The target was the UPF0102 protein C4562_06755 from an Actinomycetota bacterium, of which the sequence used may represent one domain. Its binding site combined a helical surface with an adjacent loop and strand, and the binder was a 125-residue nanobody. No experimental measurements entered this work; all structures and outcomes were predicted by computation.

Target sequence: MINKELGKQGEAMACLLLKRQGFSILCRNYANRIGEIDVIAKKGNTLVFCEVKTRNNTNYGQPFEAVSSHKQKTINRLALMFLQRHPELLDYEIRFDVVSILFNGKKHNIFHIENAF

Starting nanobody sequence: DVQLVESGGGLVNPGGSLRLSCAASGRTFSDLSMGWFRQAPGKEREFVVAIDRDGNTFDAVSLEGRFTISRDNAKNTVYLQINSLRPEDTAVYYCASNRRRHPVLGAIPGALDYWGQGTLVTVSS

Computed backbone of the complex, before any changes:
């Protein structure tokens, strides 16, 4: 399976996880020339900007890797751009989450880290 | 119910440095996210930098790190350190705040609940 297809599968799984938790998905792959936010979702008065990480590793441990400080800054800037076009969301509590998915053949493990950054 | 008072403005030479202060009173300061905006004559108010209650910061990319925010919860004060001052930094600088909000929201004037009256910084040409 090509890594690009694995990333798409992981993103779809992250969206399903968020929906099961009661979130509504507002946007997928919110992108411009500076970068991309994988998923934007809301539930109640909480707005989440979510980074989705996928790995396909049968012999490797499963450490949770932090989002780099550069990537965090990029996501923060993209979140600002999104919020500027959505004044109806300015009263929401905002949160930056990570969903990590480790594929091992036909099995997978999903890890959802709230307030990752 | 929160009052913000800026101080430290004045006339400075190009290339100089200046520290602005914003004293907060009223509500519990430690729950506030704080930020700085500026408004040059004839221009719209622009975001400079914000800090949340935990010390995480968010700054305007166009200012290229010349502006540093810090906070002292014991003194209910935030500071703005301005380095390498240029004539285009001449503006009224405003302190602003919202309650318990991520610093990204501090960059959006409509998300801010409290504003100070401003302090003038003039950089001689």
């Amino acid at each position: 399976m090509i890594n690009k297809e694995l990333g798409k599968q992981g993103e779809a799984m992250a969206c399903l996880l968020l929906k099961r938790q009661g979130f509504s998905i507002l946007c997928r792959n919110y992108a411009n020339r500076i970068g991309e936010i994988d998923v934007i979702a809301k539930k109640g008065n909480t707005l989440v900007f979510c980074e989705v990480k996928t790995r396909n590793n049968t012999n490797y441990g499963q450490p949770f890797e932090a989002v780099s400080s550069h990537k965090q800054k990029t996501i923060n800037r993209l979140a600002l751009m999104f919020l500027q076009r959505h004044p109806e969301l300015l009263d929401y509590e905002i949160r930056f989450d990570v969903v990590s998915i480790l594929f091992n053949g036909k099995k997978h493990n999903i890890f959802h880290i709230e307030n990752a950054f | 119910d929160v009052q913000l008072v800026e101080s430290g403005g004045g006339l400075v030479n190009p290339g100089g440095s200046l520290r602005l202060s914003c004293a907060a009173s009223g509500r519990t300061f430690s729950d506030l996210s704080m930020g700085w905006f500026r408004q040059a004559p004839g221009k719209e108010r622009e975001f400079v930098v914000a800090i949340d209650r935990d010390g995480n910061t968010f700054d305007a990319v166009s200012l290229e790190g010349r502006f540093t925010i810090s906070r002292d919860n014991a003194k209910n004060t935030v500071y703005l350190q301005i380095n390498s001052l240029r004539p285009e930094d001449t503006a009224v600088y405003y302190c602003a705040s919202n309650r318990r909000r991520h610093p990204v929201l501090g960059a959006i004037p409509g998300a801010l609940d409290y504003w100070g009256q401003g302090t003038l910084v003039t950089v001689s040409s």

Residues were numbered sequentially along each chain, without an antibody numbering scheme. Initially, the nanobody's CDR2 residue F58 lay against target helix residues N76, R77 and L80, and its framework residue V61 met R77. From CDR3, H102, V104, L105, A107 and I108 together covered target N76, L80, L83, Q84, L90, I94 and F96. Each trial made one swap in the incumbent, the best design up to that point, and was compared with it.

## Trial 1: N56K

The CDR2 swap N56K was favored by the calculation, and the variant became the incumbent. N56 had made no persistent contact, whereas K56 lay against target F117 and hydrogen-bonded to its backbone. Binder V104 also gained contact with target I94. The longer side chain probably helped by reaching a surface that asparagine could not.

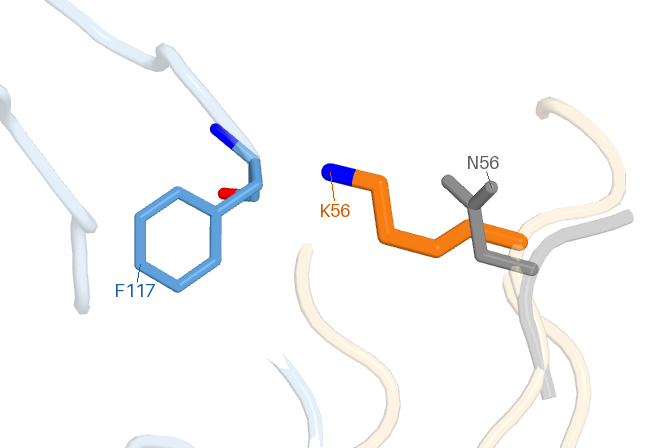
N56K is shown with target F117, with the old side chain gray, the new one orange and target residues blue, as in all close-ups. Each close-up shows one of several predicted models, with close polar atoms joined by dashes; the text counts only contacts that most of the models share.

## Trial 2: H102F

The calculation strongly disfavored H102F in CDR3, so the swap was discarded. H102 had rested against target strand residues I94 and F96, but with phenylalanine the complex could not be modelled reliably. Although these neighbors were hydrophobic, the position may have needed the smaller ring of histidine or its hydrogen-bonding nitrogens.

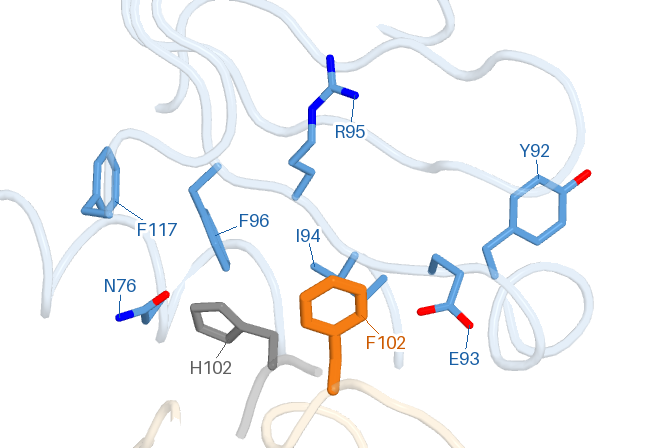
H102F is shown with nearby target residues, including I94, F96 and F117.

## Trial 3: S33T

S33T, in CDR1, was essentially neutral in the calculation and was not kept. Neither serine nor threonine made lasting contact with the target, so the added methyl group apparently had nothing to engage.

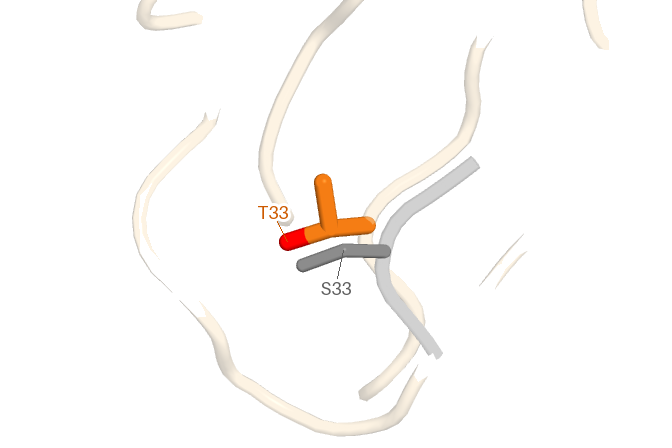
S33T is shown, with no target residue close enough to be drawn.

## Trial 4: F58Y

F58Y in CDR2 was strongly disfavored, leaving the incumbent in place. In that design F58 lay against target N76 and L80, while the tyrosine variant had no dependable binding pose. The only chemical difference was a hydroxyl group, which suggested that this patch of helix lacked either the room or a suitable partner for it.

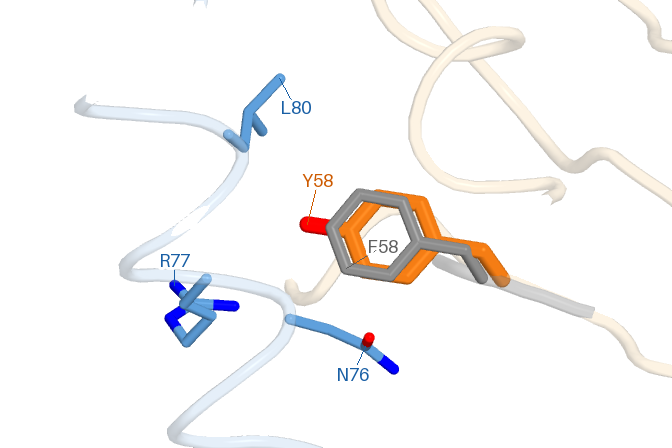
F58Y is shown with target N76, R77 and L80.

## Trial 5: A107V

Swapping CDR3 residue A107 for valine (A107V) was heavily disfavored by the calculation and was dropped. The alanine methyl group had touched target L80, and with valine the nanobody could not be placed with confidence. A close fit against L80 may have left no space for a branched side chain.

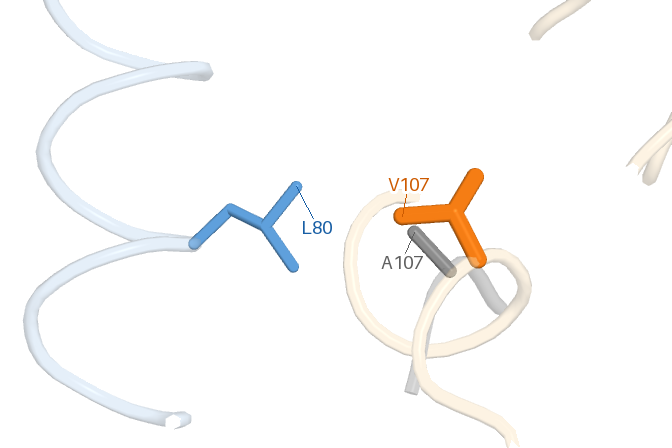
A107V is shown with target L80.

## Trial 6: G110N

The calculation was largely indifferent to G110N in CDR3, and glycine was retained. G110 had no regular contact with the target, and N110 only grazed target L90. A polar amide at the margin of this hydrophobic residue seemed to add little and cost little.

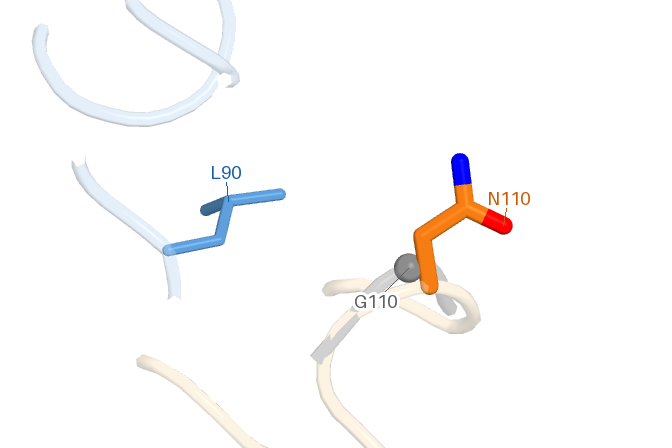
G110N is shown with target L90.

## Trial 7: D31E

D31E, in CDR1, was strongly favored by the calculation and was carried forward alongside N56K. Neither aspartate nor glutamate maintained contact with the target, but binder R100, in CDR3, gained a salt bridge to target E93. Lengthening the acidic side chain may have altered how the binder's loops settled, although the contacts did not show how the effect reached R100.

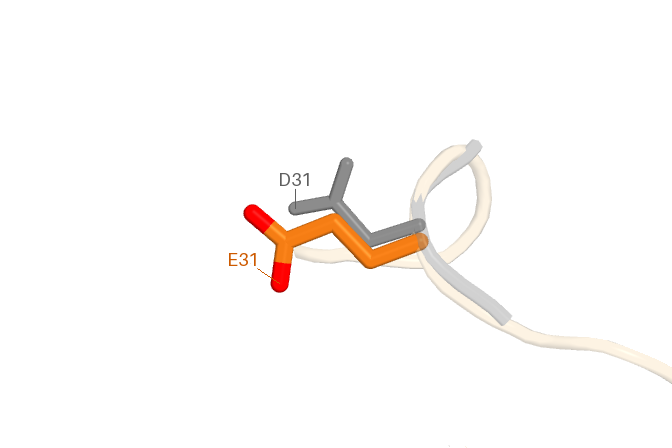
D31E is shown, with no target residue near enough to appear.

## Trial 8: V104A

The CDR3 swap V104A was strongly disfavored and was not adopted. V104 had bridged the target's helix and strand, touching N76, L80, I94 and F96. Alanine held none of these contacts, and the pose shifted. Binder F58 lost target R77, and binder R100 lost its hydrogen bonds to the backbone of target L90 and D91.

In the shifted pose, R100 formed a salt bridge with target D91, binder R101 also met D91, and binder I108 reached target Q84. These gains evidently did not make up for the loss of a central hydrophobic anchor.

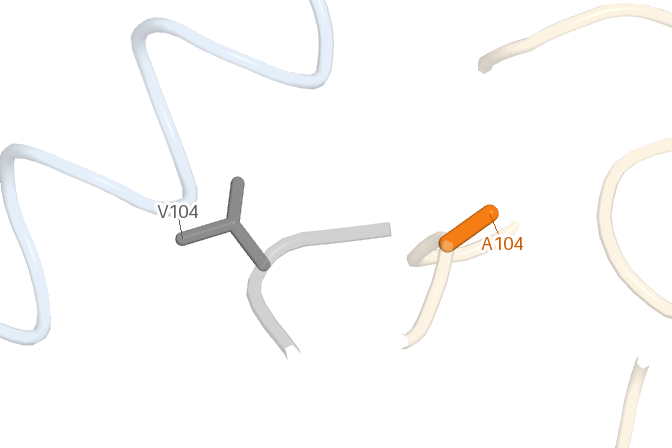
V104A is shown with the old binder superposed on the new pose, and no target residue is close enough to be drawn.

## Trial 9: I108Y

I108Y, in CDR3, was heavily disfavored by the calculation, and the incumbent stood. I108 had nestled among target L80, L83 and L90, whereas no trustworthy pose emerged with tyrosine. This cluster of leucines probably suited a compact aliphatic group better than a long aromatic one with a polar tip.

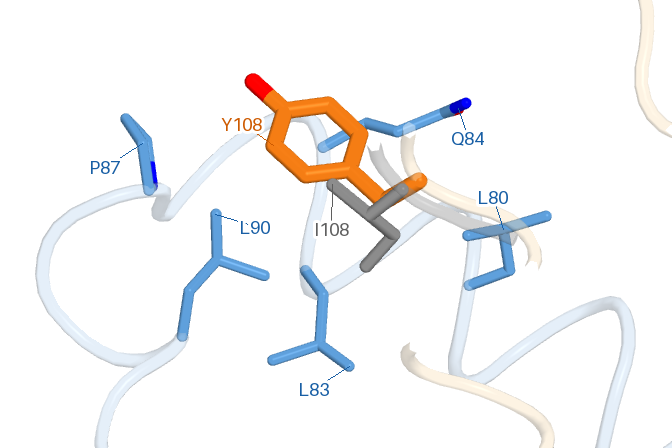
I108Y is shown with target L80, L83, Q84, P87 and L90.

## Trial 10: F58N

The calculation strongly disfavored F58N in CDR2, so phenylalanine stayed. The incumbent's F58 covered target N76, R77 and L80, but the asparagine variant gave no reliable model of the complex. Together with F58Y, this suggested that the position called for a broad nonpolar surface, even though two of its target neighbors were polar.

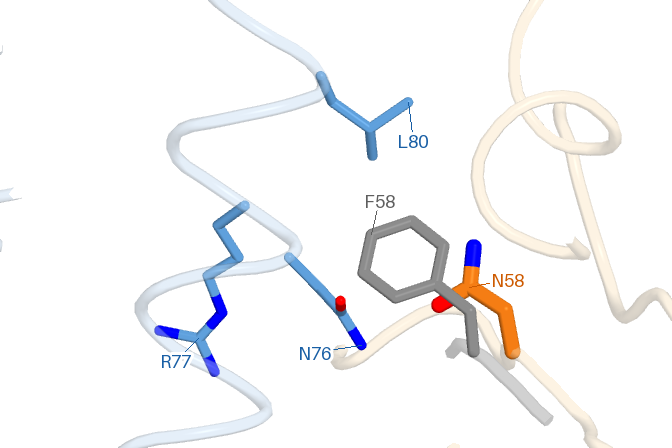
F58N is shown with target N76, R77 and L80.

## Trial 11: D113T

For D113T in CDR3, the outcome was strongly unfavorable, and the swap was set aside. Neither residue was in sustained contact with the target. Elsewhere, binder R100 lost a hydrogen bond to the backbone of target Y92, while binder L105 gained contact with target L90. The aspartate may have supported the conformation of CDR3, but the contacts alone did not explain so large a penalty.

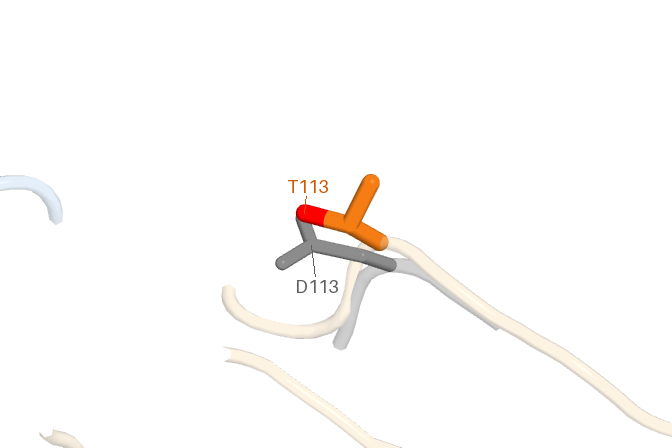
D113T is shown, with no target residue within drawing range.

## Trial 12: G110L

G110L in CDR3 was disfavored by the calculation and was discarded. In the incumbent, G110 now skimmed target L90, and leucine made similarly marginal contact, which left the decline unexplained. Since asparagine had been tolerated, glycine was not essential, and the loop may simply have accommodated hydrophobic bulk poorly at this point.

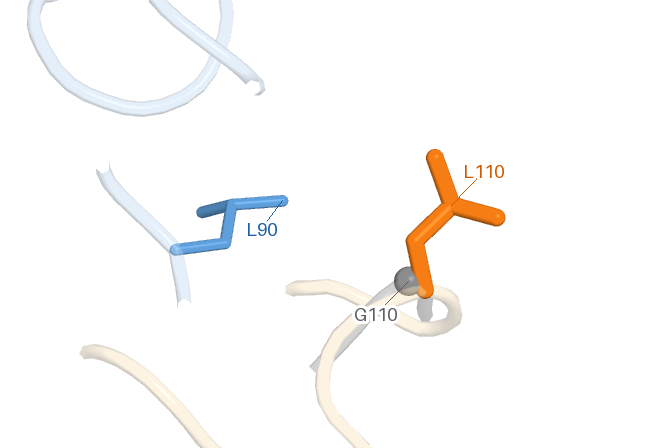
G110L is shown with target L90.

## Trial 13: A111L

The calculation favored A111L in CDR3, which joined N56K and D31E in the incumbent. A111 had lacked any consistent contact, whereas L111 settled against target L90, which binder I108 no longer touched. Binder R100 and R101 both gained close contact with target E93. Leucine apparently had the reach and orientation here to make a useful hydrophobic pairing with L90.

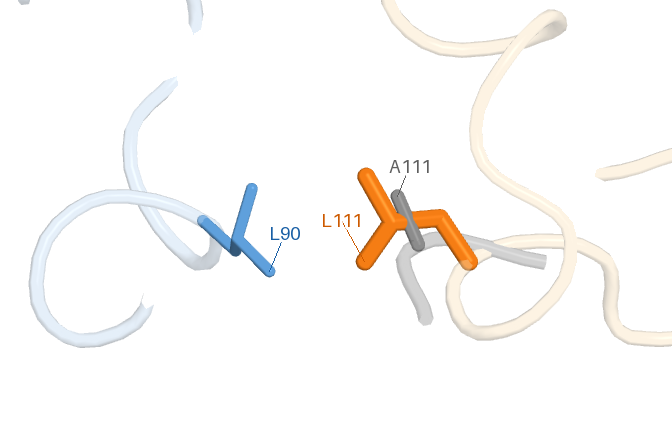
A111L is shown with target L90.

## Trial 14: K56L

K56L, in CDR2, left the calculated outcome about unchanged, and lysine was kept. In the incumbent, K56 hydrogen-bonded to target N115 and lay against F117. L56 only brushed F117, and binder H102 lost a hydrogen bond to the F117 backbone. Those bonds therefore seemed dispensable, and what lysine and leucine both offered over asparagine may have been a nonpolar stretch extending toward F117.

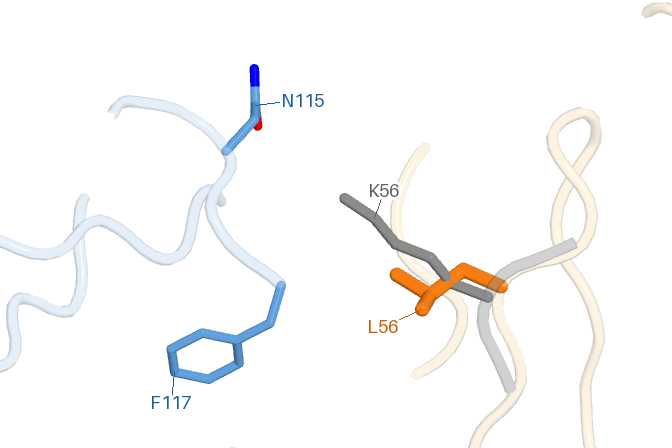
K56L is shown with target N115 and F117.

## Trial 15: I108V

The CDR3 swap I108V was neither favored nor disfavored to any clear degree, and it was not carried forward. I108 had touched target L80, while V108 touched L90 instead. Set beside I108Y, this implied that either compact, branched hydrocarbon could serve among the target's leucines.

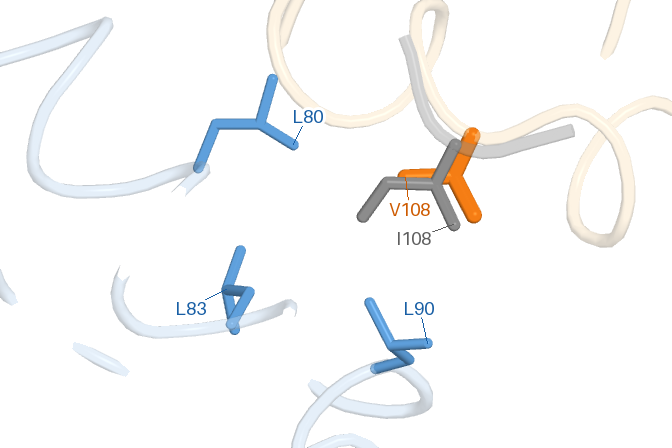
I108V is shown with target L80, L83 and L90.

## Trial 16: F58I

F58I in CDR2 was disfavored by the calculation, so the incumbent was retained. Isoleucine preserved the contacts of F58 with target N76 and L80 but lost R77. Binder R100 and R101 also lost their close contact with target E93, including a hydrogen bond from the R101 backbone. Nonpolar character seemed sufficient to maintain a pose, unlike with tyrosine or asparagine, but the flat phenyl ring probably covered the helix better.

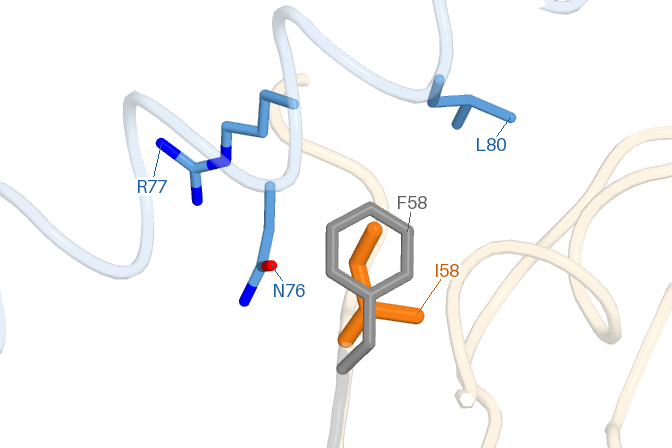
F58I is shown with target N76, R77 and L80.

## Trial 17: R101Y

With R101Y in CDR3, the calculation showed no appreciable preference, and arginine remained. Both residues lay against target E93 and hydrogen-bonded to it through their own backbone. A main-chain bond can survive a change of side chain, which probably explained why the positive charge was expendable even beside a glutamate.

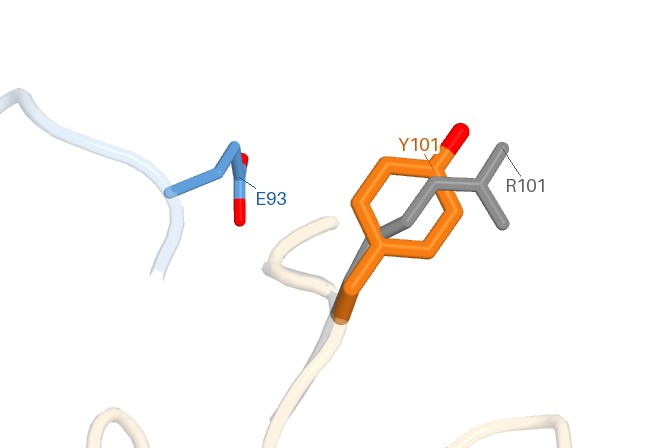
R101Y is shown with target E93.

## Trial 18: V104G

The calculation heavily disfavored V104G in CDR3, and the swap was dropped. Valine had contacted target N76, L80, I94 and F96, and without it no credible pose was obtained. As with V104A, the likely cause was lost hydrophobic filling between helix and strand, perhaps compounded by the flexibility of glycine.

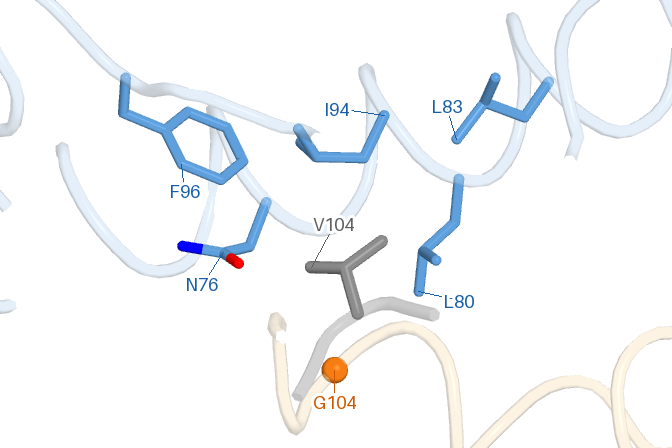
V104G is shown with target N76, L80, L83, I94 and F96.

## Final design and requirements of the site

The best design overall was the one from trial 13, carrying D31E, N56K and A111L. The calculation strongly favored it over the starting nanobody, and its interface was predicted with confidence.

Final nanobody sequence: DVQLVESGGGLVNPGGSLRLSCAASGRTFSELSMGWFRQAPGKEREFVVAIDRDGKTFDAVSLEGRFTISRDNAKNTVYLQINSLRPEDTAVYYCASNRRRHPVLGAIPGLLDYWGQGTLVTVSS

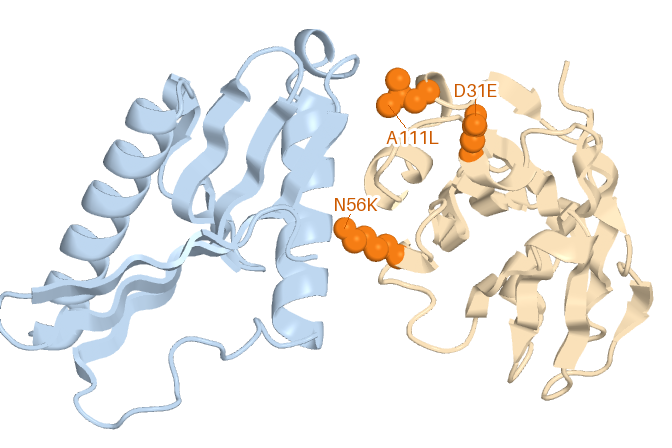
The whole final complex is shown with the target pale blue, the binder pale orange and the side chains that differ from the start as orange spheres.

The predictions favored a closely fitted, mostly nonpolar core against target N76, R77, L80, I94 and F96. On the binder, this meant phenylalanine at 58 along the helix, valine at 104 between helix and strand, histidine at 102 against the strand, a small alanine at 107, and isoleucine or valine at 108. Binder V61 and L105 also contributed contacts but were not varied.

At the rim, the predictions favored leucine at binder position 111 against target L90, and lysine or leucine at 56 toward F117. Binder R100, itself never swapped, supplied a salt bridge to target E93 and hydrogen bonds to the backbone of L90 and Y92, while position 101 accepted arginine or tyrosine. Away from direct contact, glutamate was preferred at 31 and aspartate at 113.

The changes the predictions argued against were a polar group or loss of the ring at binder position 58, a smaller side chain at 104, phenylalanine at 102, added bulk at 107 or 108, leucine at 110 and threonine at 113.